The target was a GFA family protein from Alphaproteobacteria.

Target sequence: MAQSRQGGCECGAVRYVVSGDPIVTYACHCTICQSQSGSAFGLAIRIHAEDFQISSGELKSFTRQADSGQTFTNSFCPDCGTRIHHKPSKSAGHLSLKPGTLDDTSWVKPTHHVFARSAQPWFIFPEDSQVFDTVPSDRSWITGK

Starting minibinder sequence: SEERREELIRQLVEIVNRYYEPGMPISELRQRVEEELRAEGYSPEEIKELLDIFDEVMEEFGQ

A model of the two together, with the target as the first chain:
């Protein structure tokens, strides 16, 4: 039976509900993810976009266009700046949730570590995780197919 | 075909692994990948397809 989970921004102005299980929980160690997270890596849960619903408040977004013409939308709380998720346009049926915003984070464990070549040198990858220098060549890990 | 697409992605990832360096701008990586695809003799159509896939892959990670 799929679970329903809740979360929100730090200040409480935005709340959400996520139904179902994630497609994958992953850590991206690229330098862009480091700088955008303000941390050693970016942690994310890939979910079907239809499984995410705002229950209170409104997100603000910023969108950029990649060289491919694909747009990339980051959504955050306008009052406190907490990032909630991002969506690439070419994968419009999916989004990547920032799992630190969940009320209960105890189950959040990345199975995949990507861009490991850029990882901070003190980071130790768990032995039961899949570790990739850049990205896996098999796309099913993040598409759910 | 989906099987052909999977093979192209495997070839792309091998090239990405060869050229990527920590801190390298993605646009520079993209240029090096394109140059390598030309050097390996891929057709203009294949290069366009592979670079479209590159852009898709690089932008699917949650920022």
């Amino acid at each position: 039976m799929a679970q329903s989970r809740q979360g929100g921004c730090e200040c409480g102005a935005v709340r959400y509900v996520v139904s179902g299980d994630p497609i994958v929980t992953y850590a991206c160690h690229c330098t862009i993810c480091q700088s955008q997270s303000g941390s050693a890596f970016g942690l994310a849960i890939r979910i079907h976009a239809e499984d995410f619903q705002i229950s209170s408040g409104e997100l603000k977004s910023f969108t950029r266009q990649a060289d491919s013409g694909q747009t990339f939308t980051n959504s955050f709380c306008p009052d406190c700046g907490t990032r909630i998720h991002h969506k690439p346009s070419k994968s419009a049926g999916h989004l990547s949730l920032k799992p630190g915003t969940l009320d209960d984070t105890s189950w959040v464990k990345p199975t995949h570590h990507v861009f490991a070549r850029s990882a901070q040198p003190w980071f130790i990858f768990p032995e039961d995780s899949q570790v990739f220098d850049t990205v896996p060549s098999d796309r099913s890990w993040i598409t759910g197919k | 075909s989906e099987e052909r697409r999977e093979e192209l992605i495997r070839q792309l990832v091998e090239i990405v692994n060869r050229y990527y360096e920590p801190g390298m701008p993605i646009s520079e990586l993209r240029q090096r990948v394109e140059e390598e695809l030309r050097a390996e003799g891929y057709s203009p159509e294949e290069i366009k397809e592979l670079l479209d896939i590159f852009d898709e892959v690089m932008e699917e990670f949650g920022q």

Every structure and every effect on binding described here came from computational prediction, not from a laboratory measurement.

The first trial made I9A, V57M and F61I in the starting design, which served as the reference. Binder Ile9 had rested on target Ser137 and Arg139, and Val57 on target Val135 and Arg139. Binder Phe61, in the third helix, had sat among target Tyr26, Cys28, Val114, Phe115, Val135 and Trp141. With these substitutions, predicted affinity stayed about where it was. Ala9 only grazed the target, Met57 met its Ser137 and Arg139, and Ile61 retained just its Phe115 and Trp141, suggesting that the broad contact of the phenyl ring was dispensable. The reference was unchanged.

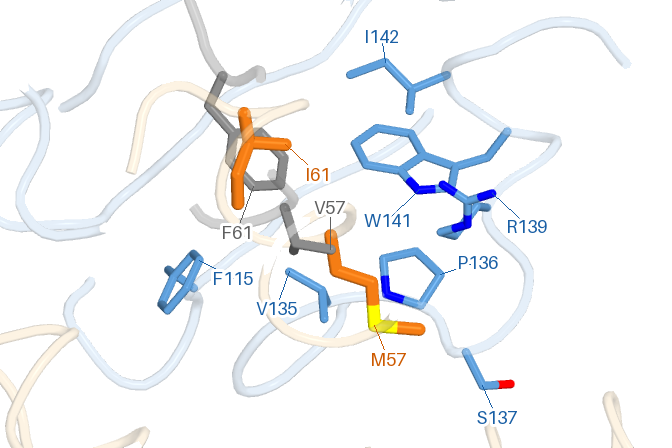
F61I and V57M near target Phe115, Arg139 and Trp141, with old side chains in gray, new ones in orange and target residues in blue. These views use one predicted model apiece and draw its polar contacts as dashes; some don't hold up in repeat predictions, and the text doesn't count them.

E59D shortened an acidic side chain in the third helix that had lain against target Gln70. Following this substitution, the modelled complex was more stable. Asp59 still touched Gln70 but also settled against the target loop from Pro88 to Lys90, hydrogen bonding to the Ser89 side chain and the backbone of Ser89 and Lys90. The shorter chain probably held its carboxylate at a suitable distance from these donors. This design became the reference.

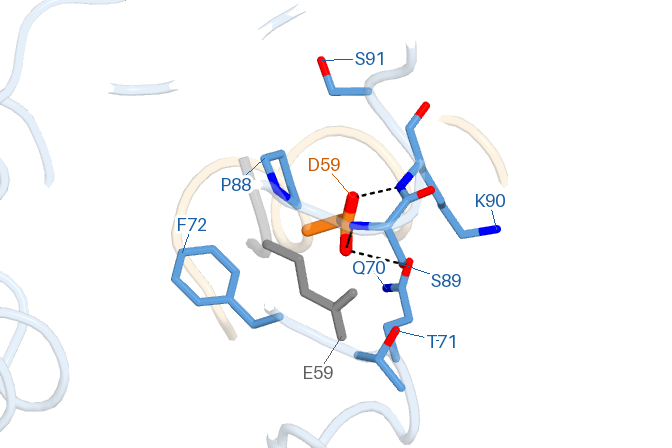
E59D beside target Gln70, Pro88, Ser89 and Lys90.

Next came V13M, N17Q and M58F. In the first helix, Val13 had touched target Ser137, and Asn17 had hydrogen bonded to target Thr134 and, through its backbone, Arg117. Binder Met58 had leaned on target Phe115. The predicted effect on affinity was severely detrimental. No reliable binding arrangement emerged, so there were no new contacts to interpret. The larger side chains may have crowded the interface, but none could be blamed individually.

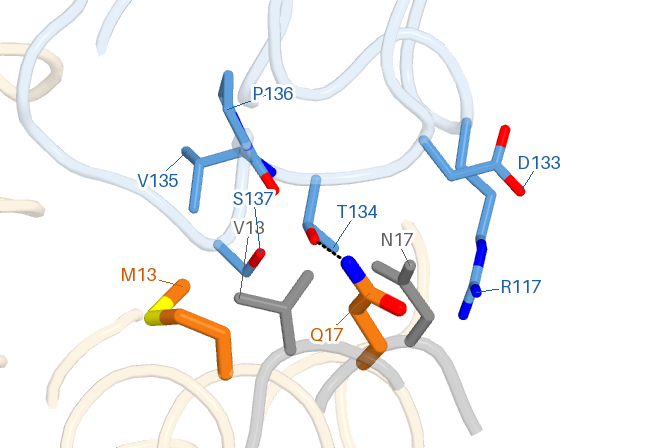
N17Q and V13M with target Arg117, Thr134 and Ser137.

G62H added a side chain in the binder's tail, where the glycine backbone had hydrogen bonded to target Arg64. With it, the binder was expected to rank below the reference. His62 lay against target Cys30 and Cys33, while the Arg64 bond disappeared, as did the bonds from binder Asp59 to target Ser89. Glycine's flexibility may have let the tail settle without disturbing nearby contacts.

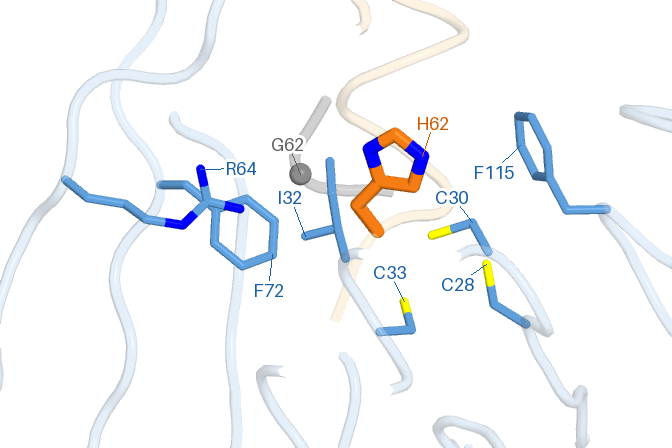
G62H near target Cys30, Cys33 and Arg64.

V57F placed an aromatic ring where valine had touched target Val135 and Arg139. Against the target, this made for a worse predicted binder. Phe57 kept the same partners, but the hydrogen bonds from binder Asp55 to target Gln70 and from Asp59 to the target's Ser89 side chain were lost. Accommodating the ring perhaps nudged the helix for little return.

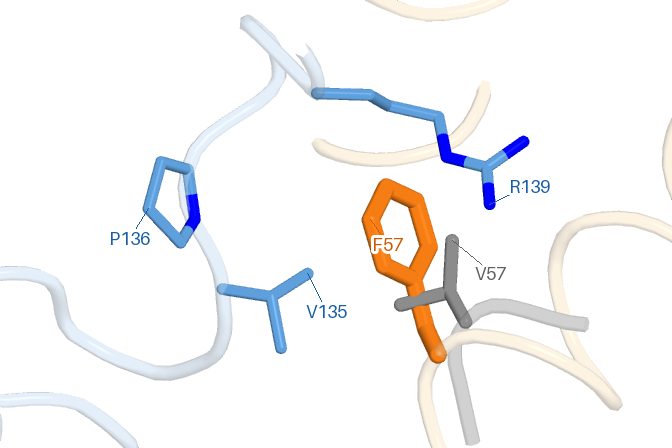
V57F against target Val135, Pro136 and Arg139.

Another trial combined V16M, E60D and F61V. Binder Val16 had touched target Thr134, Glu60 had formed a salt bridge with target Arg46, and Phe61 had occupied the hydrophobic patch around target Phe115 and Trp141. With these substitutions, predicted affinity rose, and the design became the reference, carrying E59D along.

The binder shifted on the target, and Met16 reached target Phe115 as well as Thr134. Asp60 formed salt bridges with target Arg46 and Arg139, hydrogen bonded to Ser91, and used its backbone to bond to Tyr26 and Arg46. Val61 stayed against target Cys28, Val114, Phe115 and Trp141, while binder Ile26 gained contact with target Ile32 and Phe115. Smaller residues at 60 and 61 may have allowed closer seating, although no substitution's share was isolated.

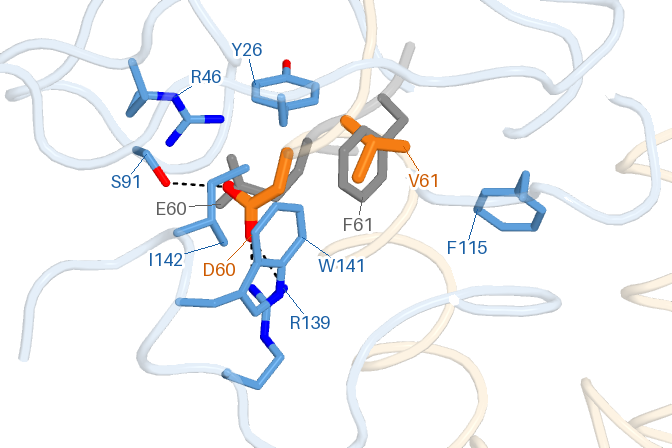
F61V and E60D among target Tyr26, Arg46, Phe115, Arg139 and Trp141.

V57F was then tried on this new reference, where valine touched only target Val135. Following the substitution, the complex was predicted to be less stable. Phe57 added contact with target Arg139, but binder Met16 left target Phe115, Ile26 left target Ile32, and Gly62 lost its backbone bond to target Tyr26. Again, the ring seemed to cost more elsewhere than it earned locally.

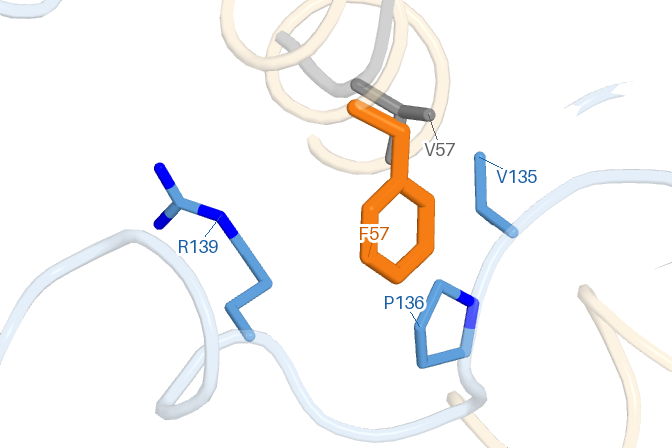
V57F alongside target Val135, Pro136 and Arg139.

Y19E changed a first-helix residue that had no consistent contact with the target. Its computed effect on affinity was detrimental. Glu19 had no steady partner either, yet binder Asp59, Asp60 and Gly62 each lost an interaction. Local contacts did not explain this, though the tyrosine may have supported the binder's own fold.

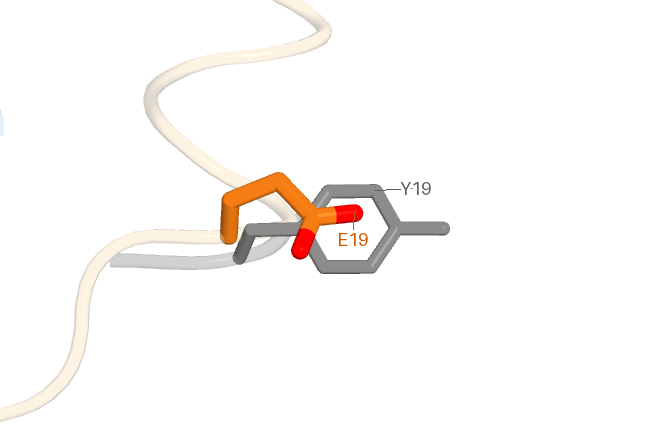
Y19E, with no target residue close enough to be drawn.

L29F enlarged a second-helix residue that had only brushed target Phe115. The resulting binder was expected to rank alongside the reference. Phe29 made fuller contact with Phe115, but binder Met16 and Ile26 lost their hold on that same ring. This looked like an exchange of partners without net gain, and it was not kept.

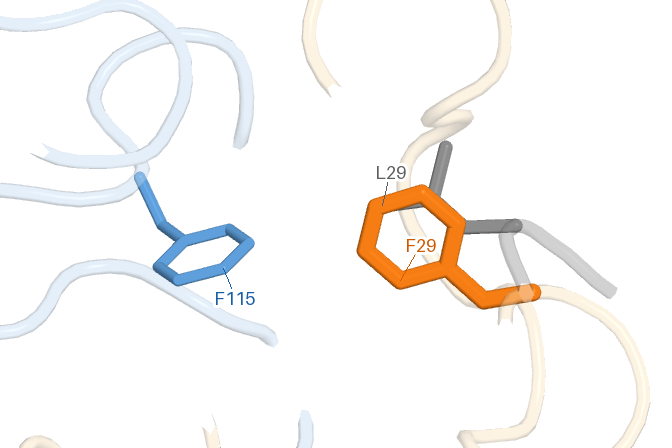
L29F beside target Phe115.

P22E, V61I and Q63L came together. Binder Pro22 had rested on target Arg117, and Val61 in the hydrophobic patch. The terminal Gln63 had hydrogen bonded to target Lys98 and the Leu43 backbone, and through its own backbone to target Gln36 and Arg83. The combination made for a worse binder in the prediction. Glu22 touched target Ser118, Ile61 lost target Val114 and Phe115, and Leu63 moved to target Cys30, Ile32 and Phe115. Losing the tail's polar network was a plausible cause, though the other substitutions could have contributed.

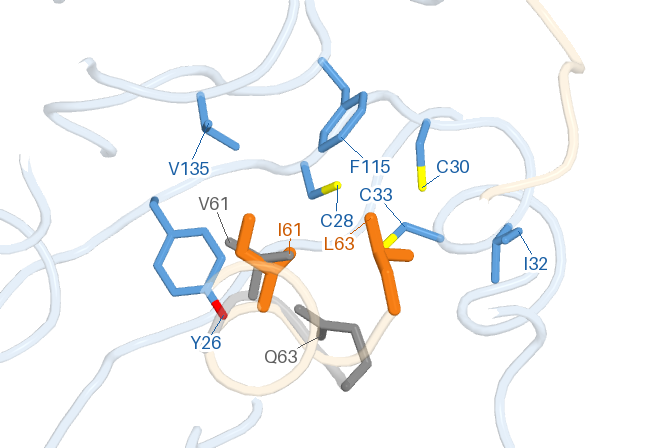
Q63L and V61I near target Cys28, Cys30, Ile32 and Phe115, with the old binder laid onto the new pose.

E56D trimmed a third-helix glutamate that had lain against target Lys90. With this substitution, modelled affinity stayed roughly level. Asp56 formed a salt bridge with the lysine, but such pairs often bring little when water competes for both charges, which may have applied here. The reference kept Glu56.

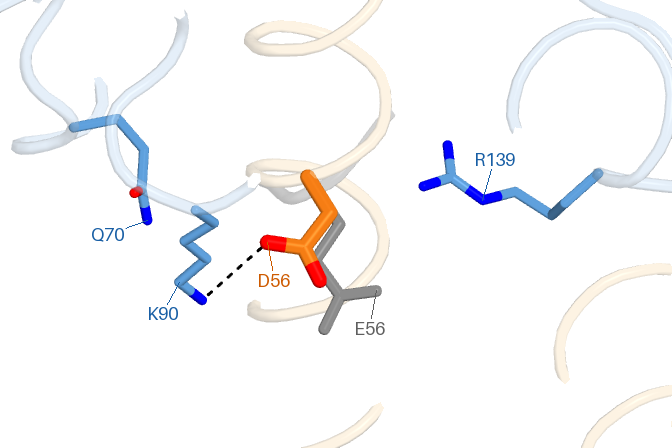
E56D with target Gln70, Lys90 and Arg139.

The next trial made R10K, D55E and E56Y. Binder Arg10 had skimmed target Ser137, the Asp55 backbone had bonded to target Gln70, and Glu56 had touched target Lys90. Following these substitutions, the computed complex was less stable. Those contacts all persisted, and Glu55 added a salt bridge to Lys90. However, binder Met16 lost target Phe115, and the tail lost backbone bonds to target Tyr26 and Gln36. These distant losses may have outweighed the new charge pair.

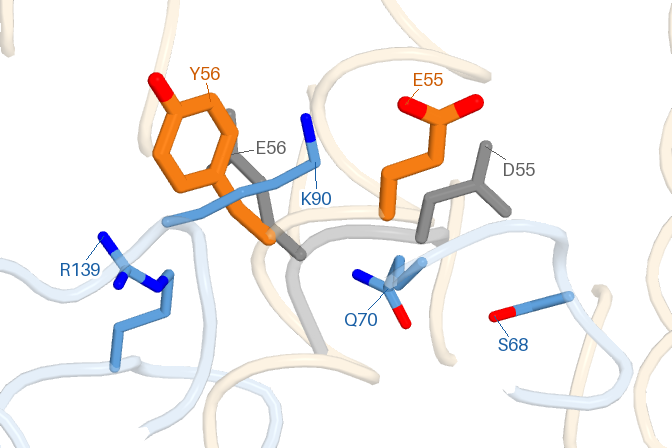
E56Y and D55E near target Ser68, Gln70 and Lys90.

I9E, Y20N and V61E followed. Binder Ile9 had touched target Arg139, and Val61 the hydrophobic patch. Binder Tyr20 had lain across target Phe115, Arg117 and Thr134, hydrogen bonding to Arg117 and Ser118. The expected effect on affinity was strongly detrimental, and the binder could not be placed on the target with any certainty. Burying a charge at 61 and removing the ring at 20 were both plausible causes, but the trial could not separate them from each other or from I9E.

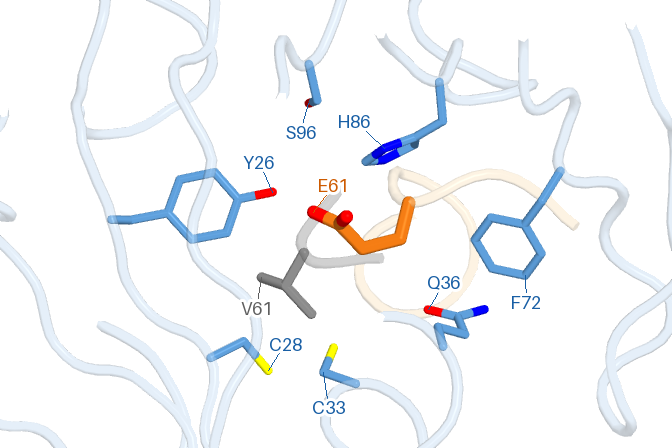
V61E near target Tyr26, Cys28 and Phe72, with the variant laid onto the earlier design's pose.

Q63D altered only the terminal glutamine, with its bonds to target Gln36, Leu43, Arg83 and Lys98. With it, the binder was predicted to rank below the reference. Asp63 formed salt bridges with target Arg83 and Lys98 and bonded to the Ser37 backbone, but gave up the Gln36 and Leu43 bonds. Binder Gly62 also lost its bond to target Tyr26. Glutamine's reach and ability to donate hydrogen bonds apparently mattered more than complementary charge.

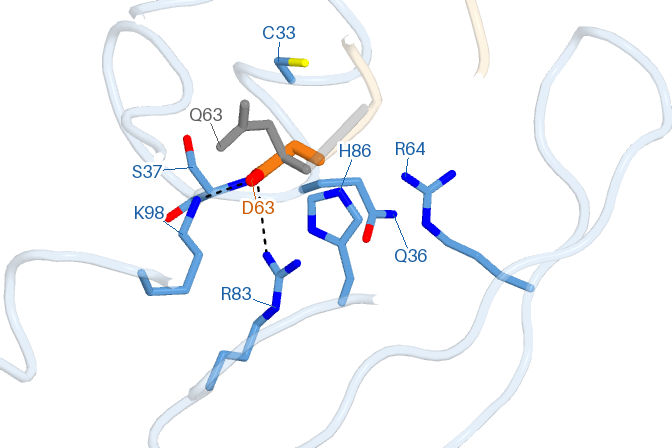
Q63D among target Gln36, Ser37, Arg83 and Lys98.

V57Y replaced the valine resting on target Val135 with tyrosine. Against the target, this made for an essentially unchanged binder in the prediction. Tyr57 contacted target Val135, Arg139 and Trp141, and hydrogen bonded to Trp141 and the Pro136 backbone. Binder Met16 and Ile26 lost contacts as they had with Phe57, so the hydroxyl's bonds may have just repaid the cost of the ring. Valine stayed.

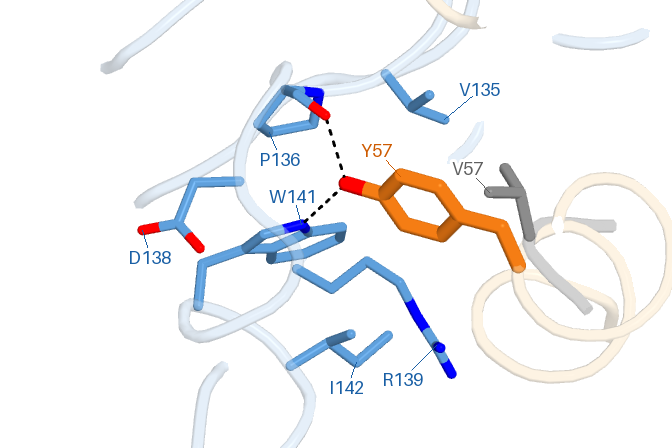
V57Y against target Val135, Pro136, Arg139 and Trp141.

D55E, on its own, lengthened the residue whose backbone had bonded to target Gln70. With this substitution, predicted affinity remained about the same. Glu55 kept that bond and added contact with target Ser68, consistent with a backbone interaction that depended little on side-chain length. It was not carried forward.

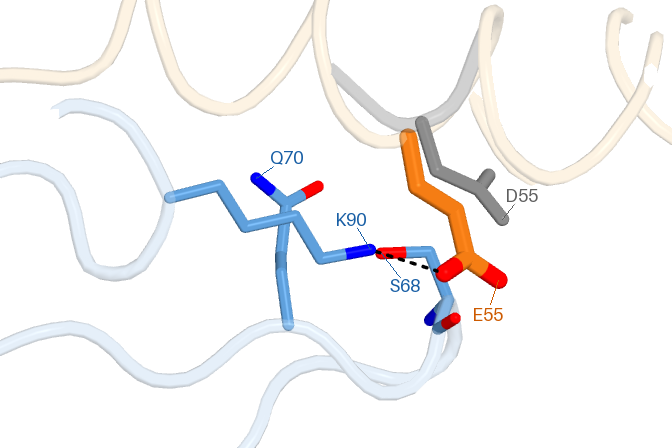
D55E beside target Ser68, Gln70 and Lys90.

The best design overall carried V16M, E59D, E60D and F61V. It was predicted to bind far better than the starting design, with a confidently modelled interface.

Final sequence: SEERREELIRQLVEIMNRYYEPGMPISELRQRVEEELRAEGYSPEEIKELLDIFDEVMDDVGQ

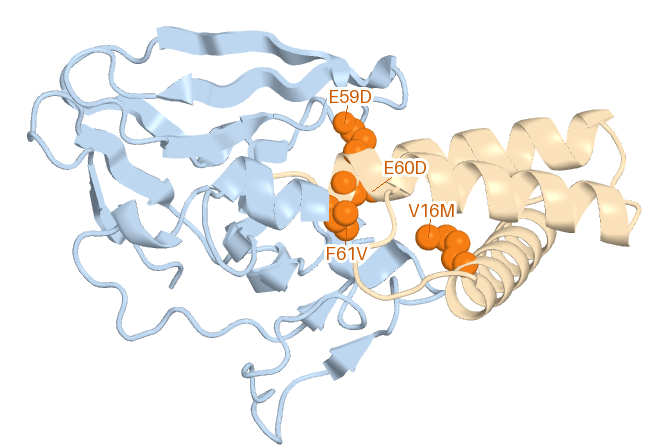
The whole final complex, with the target in pale blue, the binder in pale orange and side chains that differ from the start as orange spheres.

Against this target, the predictions favored short side chains at the end of the binder's third helix. Asp59 engaged the target's Ser89 and Lys90 loop, and was the only gain traced to a single substitution. Asp60 paired with target Arg46 and Arg139, while Val61 supplied a compact hydrophobic group near target Phe115 and Trp141. In the tail, the preference was for flexible Gly62 and the neutral, hydrogen-bonding amide of Gln63. Binder Met16, Tyr20, Ile26 and Met58 surrounded target Phe115 with nonpolar surface, and Asn17 and Tyr20 together bonded to target Arg117, Ser118 and Thr134, although none of these positions was varied alone.

The predictions argued against phenylalanine at binder position 57, where valine sufficed, and against glutamate at 19, histidine at 62 and aspartate at 63. The largest predicted losses came from enlarging 13, 17 and 58 together, and from making 9, 20 and 61 polar or charged together. Extra salt bridges to target Lys90 brought no expected gain, and new contacts were generally of little value when they displaced existing packing or the tail's hydrogen bonds.